# Antibody Fv variants against an Acidobacteriota CRM domain-containing protein

The target was a CRM domain-containing protein from Acidobacteriota.

Target sequence: MLTPRQRQHLKAKAHPLKANVHIGKAGLTDALAQELDVMLESLELMKLRLNQNTPEDEASAVEALTAKVPGLEVVRVLGHTVLVFRASRNKPTAYPLP

Starting Fv, numbered sequentially along each chain: VH: QVQLQESGPGLVKPSETLSLTCTVSGFSISDHKWHWVRQAPGKGLEWLGVIDVYEPPSYNTPFTSRLTISVDTSKNQFSLKLSSVTAADTAVYYCARETLMSFDHWGQGTLVTVSS VL: EIVLTQSPDFQSVTPKEKVTITCRASQSVKYFLHWYQQKPDQSPKLLIKHATYLLSGIPSRFSGSGSGTDFTLTINSLEAEDAATYYCQQSLEYPHTFGQGTKLEIK

Nothing was measured experimentally; all structures and binding effects were computational predictions.

## 1. VH Asp31→Asn/Glu98→Tyr

The first variant carried VH Asp31→Asn/Glu98→Tyr. Relative to the starting design, which served as the first reference, its predicted affinity was lowered.

VH Asp31, in CDR-H1, had hydrogen-bonded to target Asn51 and Asn53, while VH Glu98 in CDR-H3 had only grazed target Asn20. The variant could not be placed reliably on the target, so its new contacts were unknown. Each swap removed a negative charge and the tyrosine added bulk, but neither could be blamed alone. Both were dropped.

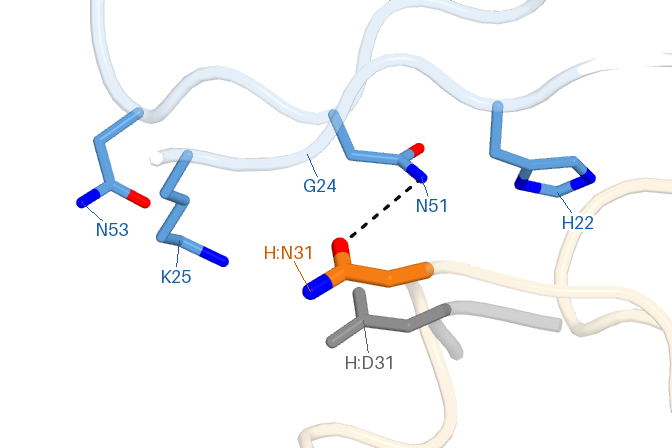
VH Asp31→Asn, with the old side chain in gray, the new one in orange, and target His22, Gly24, Lys25, Asn51 and Asn53 in blue. The close-ups each come from a single predicted structure, whose polar contacts are dashed; some don't hold up in repeat predictions, and the text doesn't count them.

## 2. VL Tyr53→Arg

For VL Tyr53→Arg, the model expected binding to rise sharply.

The tyrosine, in CDR-L2, had made no lasting contact with the target. Arginine formed a salt bridge with target Glu35, a helix residue already paired with VL Lys49 in the starting design. A long, positive side chain is a natural partner for a carboxylate, although this comparison could not separate the value of gaining arginine from that of losing tyrosine. The variant became the reference.

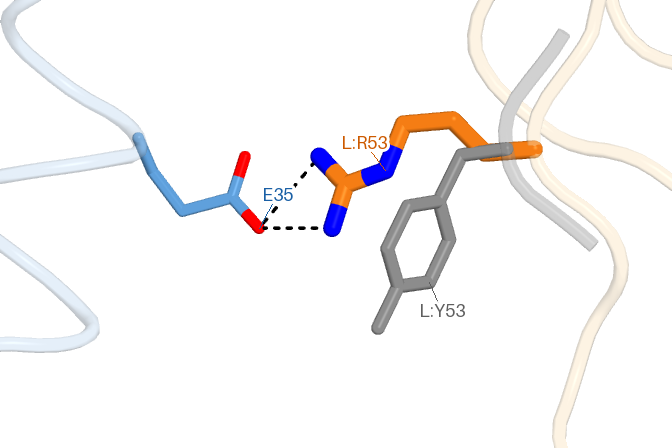
VL Tyr53→Arg beside target Glu35.

## 3. VH Leu100→Val

After VH Leu100→Val, the computed affinity for the target was much lower than the reference's.

Leucine at this CDR-H3 position had rested against target Val21 and Glu35. Valine met target Glu35 and Met39 but no longer reached Val21. Elsewhere, VH Tyr54 lost its hydrogen bond to the backbone of target Gln52, and VH Glu55 lost its salt bridge with target Arg49. Valine is shorter and branches closer to the backbone, which suggested that the site needed leucine's reach as well as its hydrophobicity. Leucine stayed.

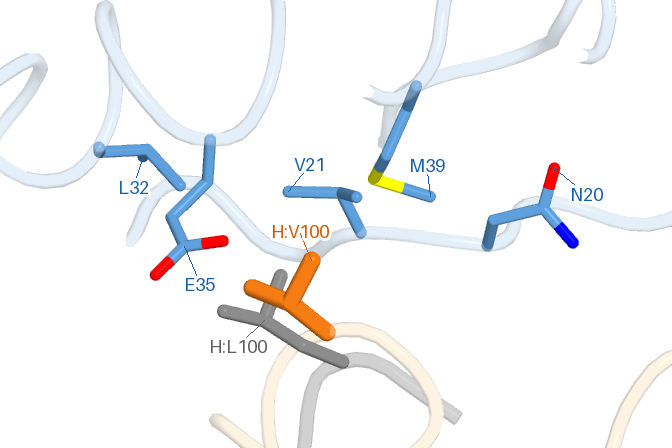
VH Leu100→Val among target Asn20, Val21, Leu32, Glu35 and Met39.

## 4. VH Glu55→Met

Once VH Glu55→Met was in the sequence, predicted affinity was far lower.

In the reference, this CDR-H2 glutamate lay against target Lys18, hydrogen-bonded to the backbone of target Ala19 and formed a salt bridge with target Arg49. No trustworthy bound arrangement emerged for the variant. Methionine has a similar length but no charge and little capacity for hydrogen bonding, so loss of the carboxylate was a plausible cause. The swap was not kept.

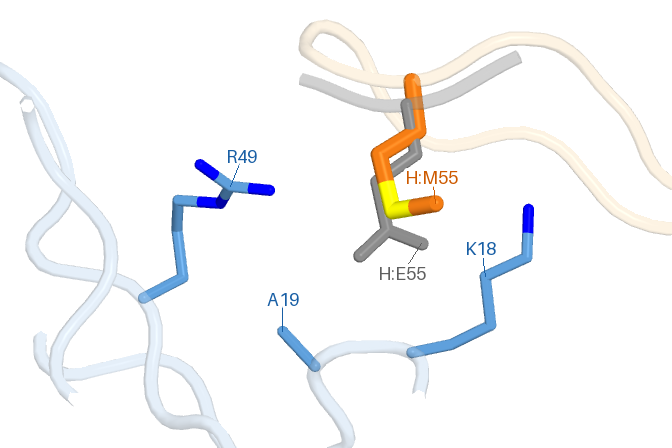
VH Glu55→Met, with the variant laid onto the earlier design's pose, near target Lys18, Ala19 and Arg49.

## 5. VH Glu55→Tyr/VL Tyr94→Asp

VH Glu55→Tyr/VL Tyr94→Asp probably impaired binding, according to the prediction.

VH Tyr55 leaned on target Lys18 and Ala19 and retained the hydrogen bond to the Ala19 backbone. The salt bridge with target Arg49 was gone, as was the bond from VH Tyr54 to the backbone of target Gln52. In CDR-L3, VL Tyr94 had brushed target Lys18, and aspartate found no stable partner there. The missing salt bridge fitted the methionine result, but the VL swap could also have contributed. The reference stood.

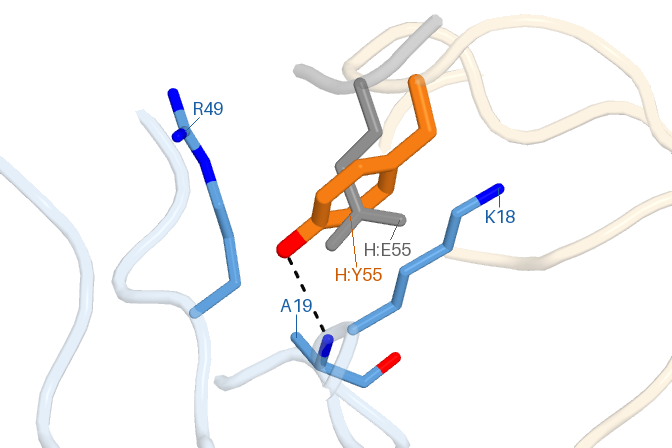
VH Glu55→Tyr with target Lys18, Ala19 and Arg49.

## 6. VL His50→Tyr

By the model's reckoning, the VL His50→Tyr variant was a much weaker binder than the reference.

This CDR-L2 histidine had made only glancing contact with target Glu35, and the position of the variant on the target was uncertain. The contacts therefore did not explain so large an effect. One possibility was that the larger ring did not fit beside the target's helical surface. Histidine was retained.

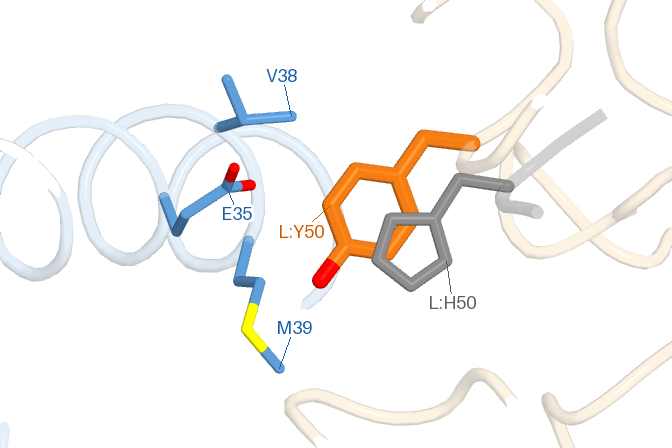
VL His50→Tyr near target Glu35, Val38 and Met39.

## 7. VH Ser28→Lys/Ser58→Asp

Next came VH Ser28→Lys/Ser58→Asp. Relative to the reference, the modelled affinity of this binder was raised.

VH position 28, in CDR-H1, only skimmed target Asn53 as either serine or lysine. In CDR-H2, VH Ser58 had scarcely reached target Lys18, whereas aspartate formed a salt bridge with it. VH Asp31 also gained a backbone hydrogen bond to target Asn51. Pairing an acid with the target's loop lysine was the likelier source of the gain, though neither swap was tested alone. Both entered the reference.

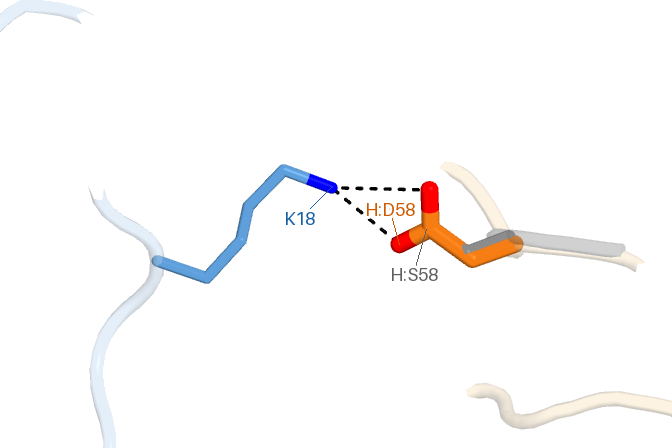
VH Ser58→Asp beside target Lys18.

## 8. VH Ser30→Glu

For VH Ser30→Glu, the model expected binding to hold at about the reference level.

Serine and glutamate alike made only marginal contact with target His22 and Asn51. This CDR-H1 side chain seemed to sit at the rim of the interface, where extra length and charge found neither a partner nor an obstacle. The swap was not carried forward.

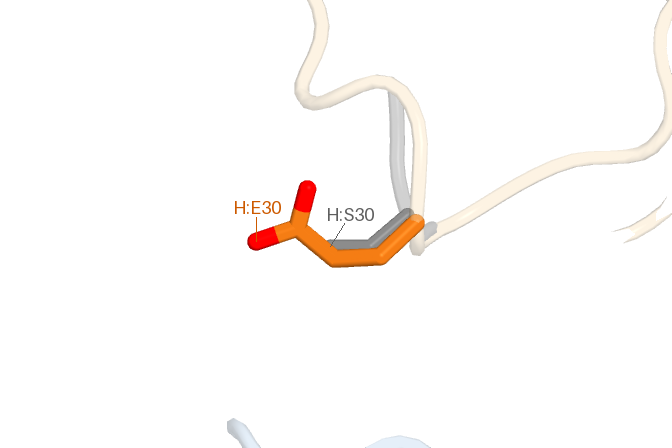
VH Ser30→Glu, with no target residue close enough to be drawn.

## 9. VH Asp31→Gln/Asp58→Glu

After VH Asp31→Gln/Asp58→Glu, the predicted affinity was about the same.

VH Gln31 rested against target Asn51, without the hydrogen bonds that aspartate had made to target Asn51 and Asn53. VH Glu58 kept the salt bridge with target Lys18 and also lay against that residue.

Their neighbours adjusted. VH Ser30 gained a backbone hydrogen bond to target Asn51, and VH Glu55 settled against target Arg49. VH Tyr54 exchanged contact with target His22 for target His80 and lost its bond to the backbone of target Gln52. Gains and losses may have cancelled. The reference was unchanged.

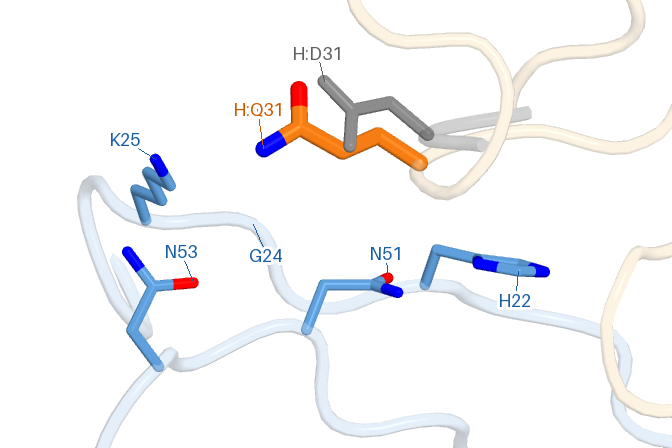
VH Asp31→Gln with target His22, Gly24, Lys25, Asn51 and Asn53.

## 10. VH Leu100→Glu

Once VH Leu100→Glu was in place, computed affinity was far lower.

Like valine before it, glutamate touched target Glu35 and Met39 and gave up target Val21. It also brought a carboxylate into a partly hydrophobic patch beside an acidic residue, where it was probably unwelcome. Chemically different replacements had now lost the same contact, strengthening the inference that leucine's fit against target Val21 mattered. Leucine again stayed.

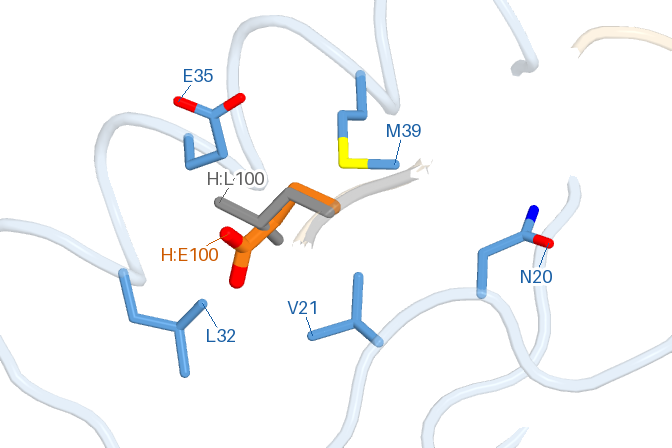
VH Leu100→Glu among target Asn20, Val21, Leu32, Glu35 and Met39.

## 11. VH Glu98→Ala

VH Glu98→Ala was predicted to impair binding.

Neither glutamate in the current reference nor alanine in the variant engaged the target consistently. VH Tyr54 lost its contact with target His22 and its bond to the backbone of target Gln52, but variant 9 had lost these without a net cost. The contacts thus gave no clear explanation. The glutamate may have acted indirectly, perhaps by supporting the shape of CDR-H3, and it was retained.

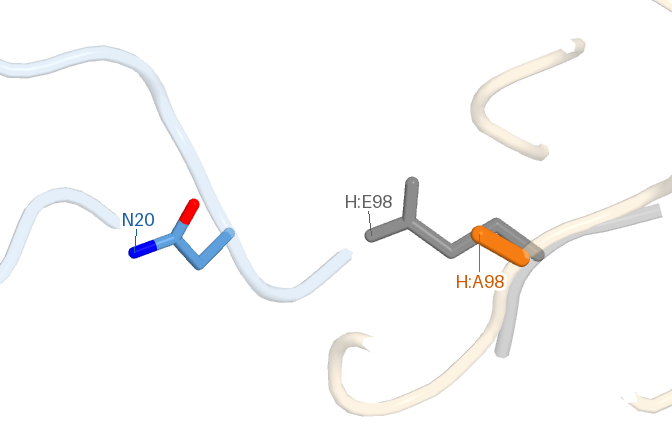
VH Glu98→Ala near target Asn20.

## 12. VL Tyr31→Ile

By the model's reckoning, the VL Tyr31→Ile variant was a stronger binder than the reference.

The CDR-L1 tyrosine had lain across target Val38 and Ser42 and hydrogen-bonded to the backbone of target Met39. Isoleucine kept only the Ser42 contact. However, VH Leu100, VL Phe32 and VL His50 all gained packing against target Met39. The smaller side chain may have let its neighbours close around the hydrophobic methionine, outweighing the contacts it surrendered. This variant became the reference.

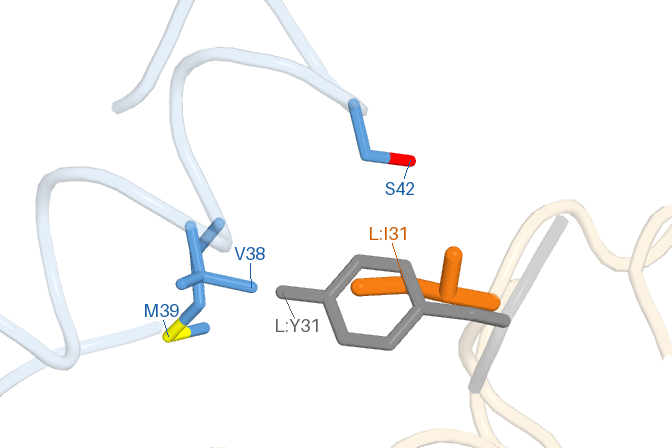
VL Tyr31→Ile with target Val38, Met39 and Ser42.

## 13. VH Glu55→Arg

This variant carried VH Glu55→Arg. Relative to the reference, its predicted affinity was lowered.

Arginine still lay against target Lys18, but now set one positive charge near another. The salt bridge with target Arg49 and the bond to the backbone of target Ala19 disappeared. VH Asp31 lost its backbone hydrogen bond to target Asn51 and its bond to target Asn53, and VH Asp52 lost its bond to target His22.

New packing of VH Lys33 against target His22 and of VH Tyr54 against target His80 apparently did not compensate. Together with methionine and tyrosine, arginine pointed to a preference for an acid here. Glutamate stayed.

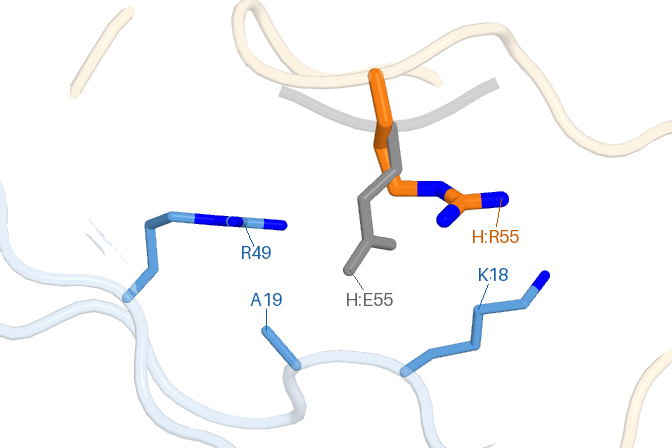
VH Glu55→Arg with target Lys18, Ala19 and Arg49.

## 14. VH Asp58→Glu

For VH Asp58→Glu alone, the model expected binding to stay roughly level.

Both acids formed the salt bridge with target Lys18, as seen in variant 9. The flexible lysine could presumably accommodate an extra methylene in its partner, so length mattered little. The reference kept aspartate.

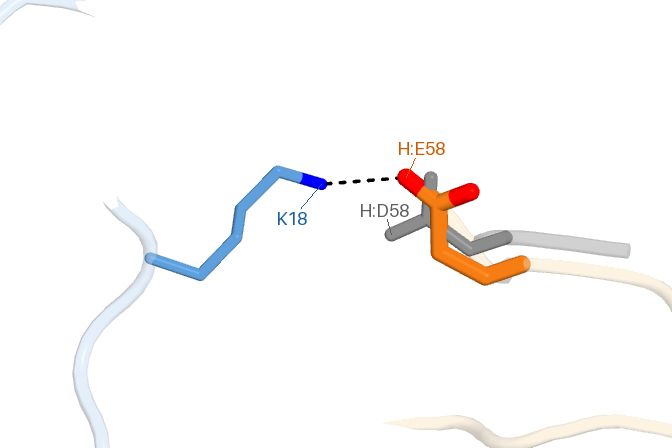
VH Asp58→Glu beside target Lys18.

## 15. VL Arg53→Glu

After VL Arg53→Glu, the modelled affinity was essentially the same.

The salt bridge with target Glu35 gave way to a close approach of like charges, which would ordinarily be unfavorable. The contacts did not explain this tolerance, and it cast doubt on the salt bridge as the cause of the large gain in variant 2. Replacing tyrosine with a flexible, polar side chain may have mattered more, or the swaps adopted since may have made the bridge dispensable. Arginine stayed.

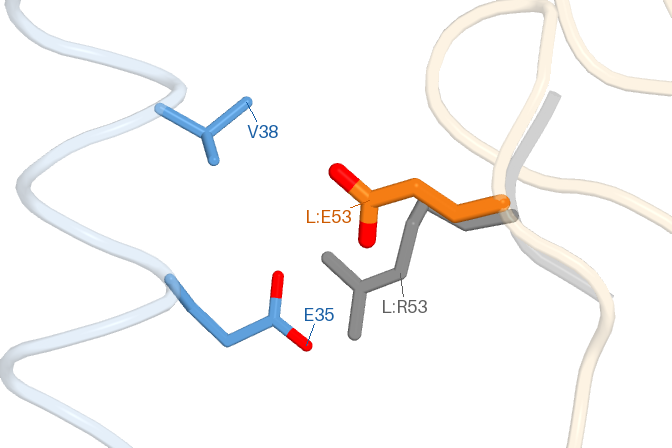
VL Arg53→Glu near target Glu35 and Val38.

## The resulting design

The best design overall was variant 12, which differed from the start by VH Ser28→Lys/Ser58→Asp and VL Tyr31→Ile/Tyr53→Arg. It was predicted to bind far better than the starting Fv, and its interface was modelled with confidence.

Final sequence: VH: QVQLQESGPGLVKPSETLSLTCTVSGFKISDHKWHWVRQAPGKGLEWLGVIDVYEPPDYNTPFTSRLTISVDTSKNQFSLKLSSVTAADTAVYYCARETLMSFDHWGQGTLVTVSS VL: EIVLTQSPDFQSVTPKEKVTITCRASQSVKIFLHWYQQKPDQSPKLLIKHATRLLSGIPSRFSGSGSGTDFTLTINSLEAEDAATYYCQQSLEYPHTFGQGTKLEIK

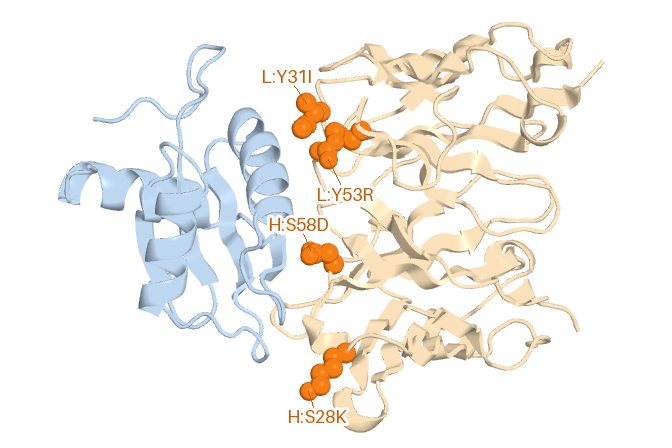
The whole final complex, with the target in pale blue, the binder in pale orange and the side chains that differ from the start as orange spheres.

## What the predictions favored

Around target Lys18, Ala19 and Arg49, the predictions favored an acidic CDR-H2, with glutamate at VH 55 and either aspartate or glutamate at VH 58. VH Lys33, Asp52 and Tyr54 added contacts with target Ala19, His22 and Arg49 but were never varied. VH Asp31 hydrogen-bonded to target Asn51 and Asn53, although glutamine was tolerated there alongside VH Glu58.

Across target Val21 and the helical surface around Met39, they favored closely fitted hydrophobic packing, with leucine at VH 100 and the more compact isoleucine over tyrosine at VL 31. VH Met101, VL Phe32 and VL His50 completed that cluster. Target Glu35 paired with VL Lys49 and Arg53, but the results at VL 53 supported a flexible, polar side chain more than any particular charge.

The swaps to avoid, by these predictions, were shortening or charging VH Leu100, removing the acid at VH 55, enlarging VL His50 to tyrosine, and trimming VH Glu98 to alanine, even though that glutamate made little direct contact with the target.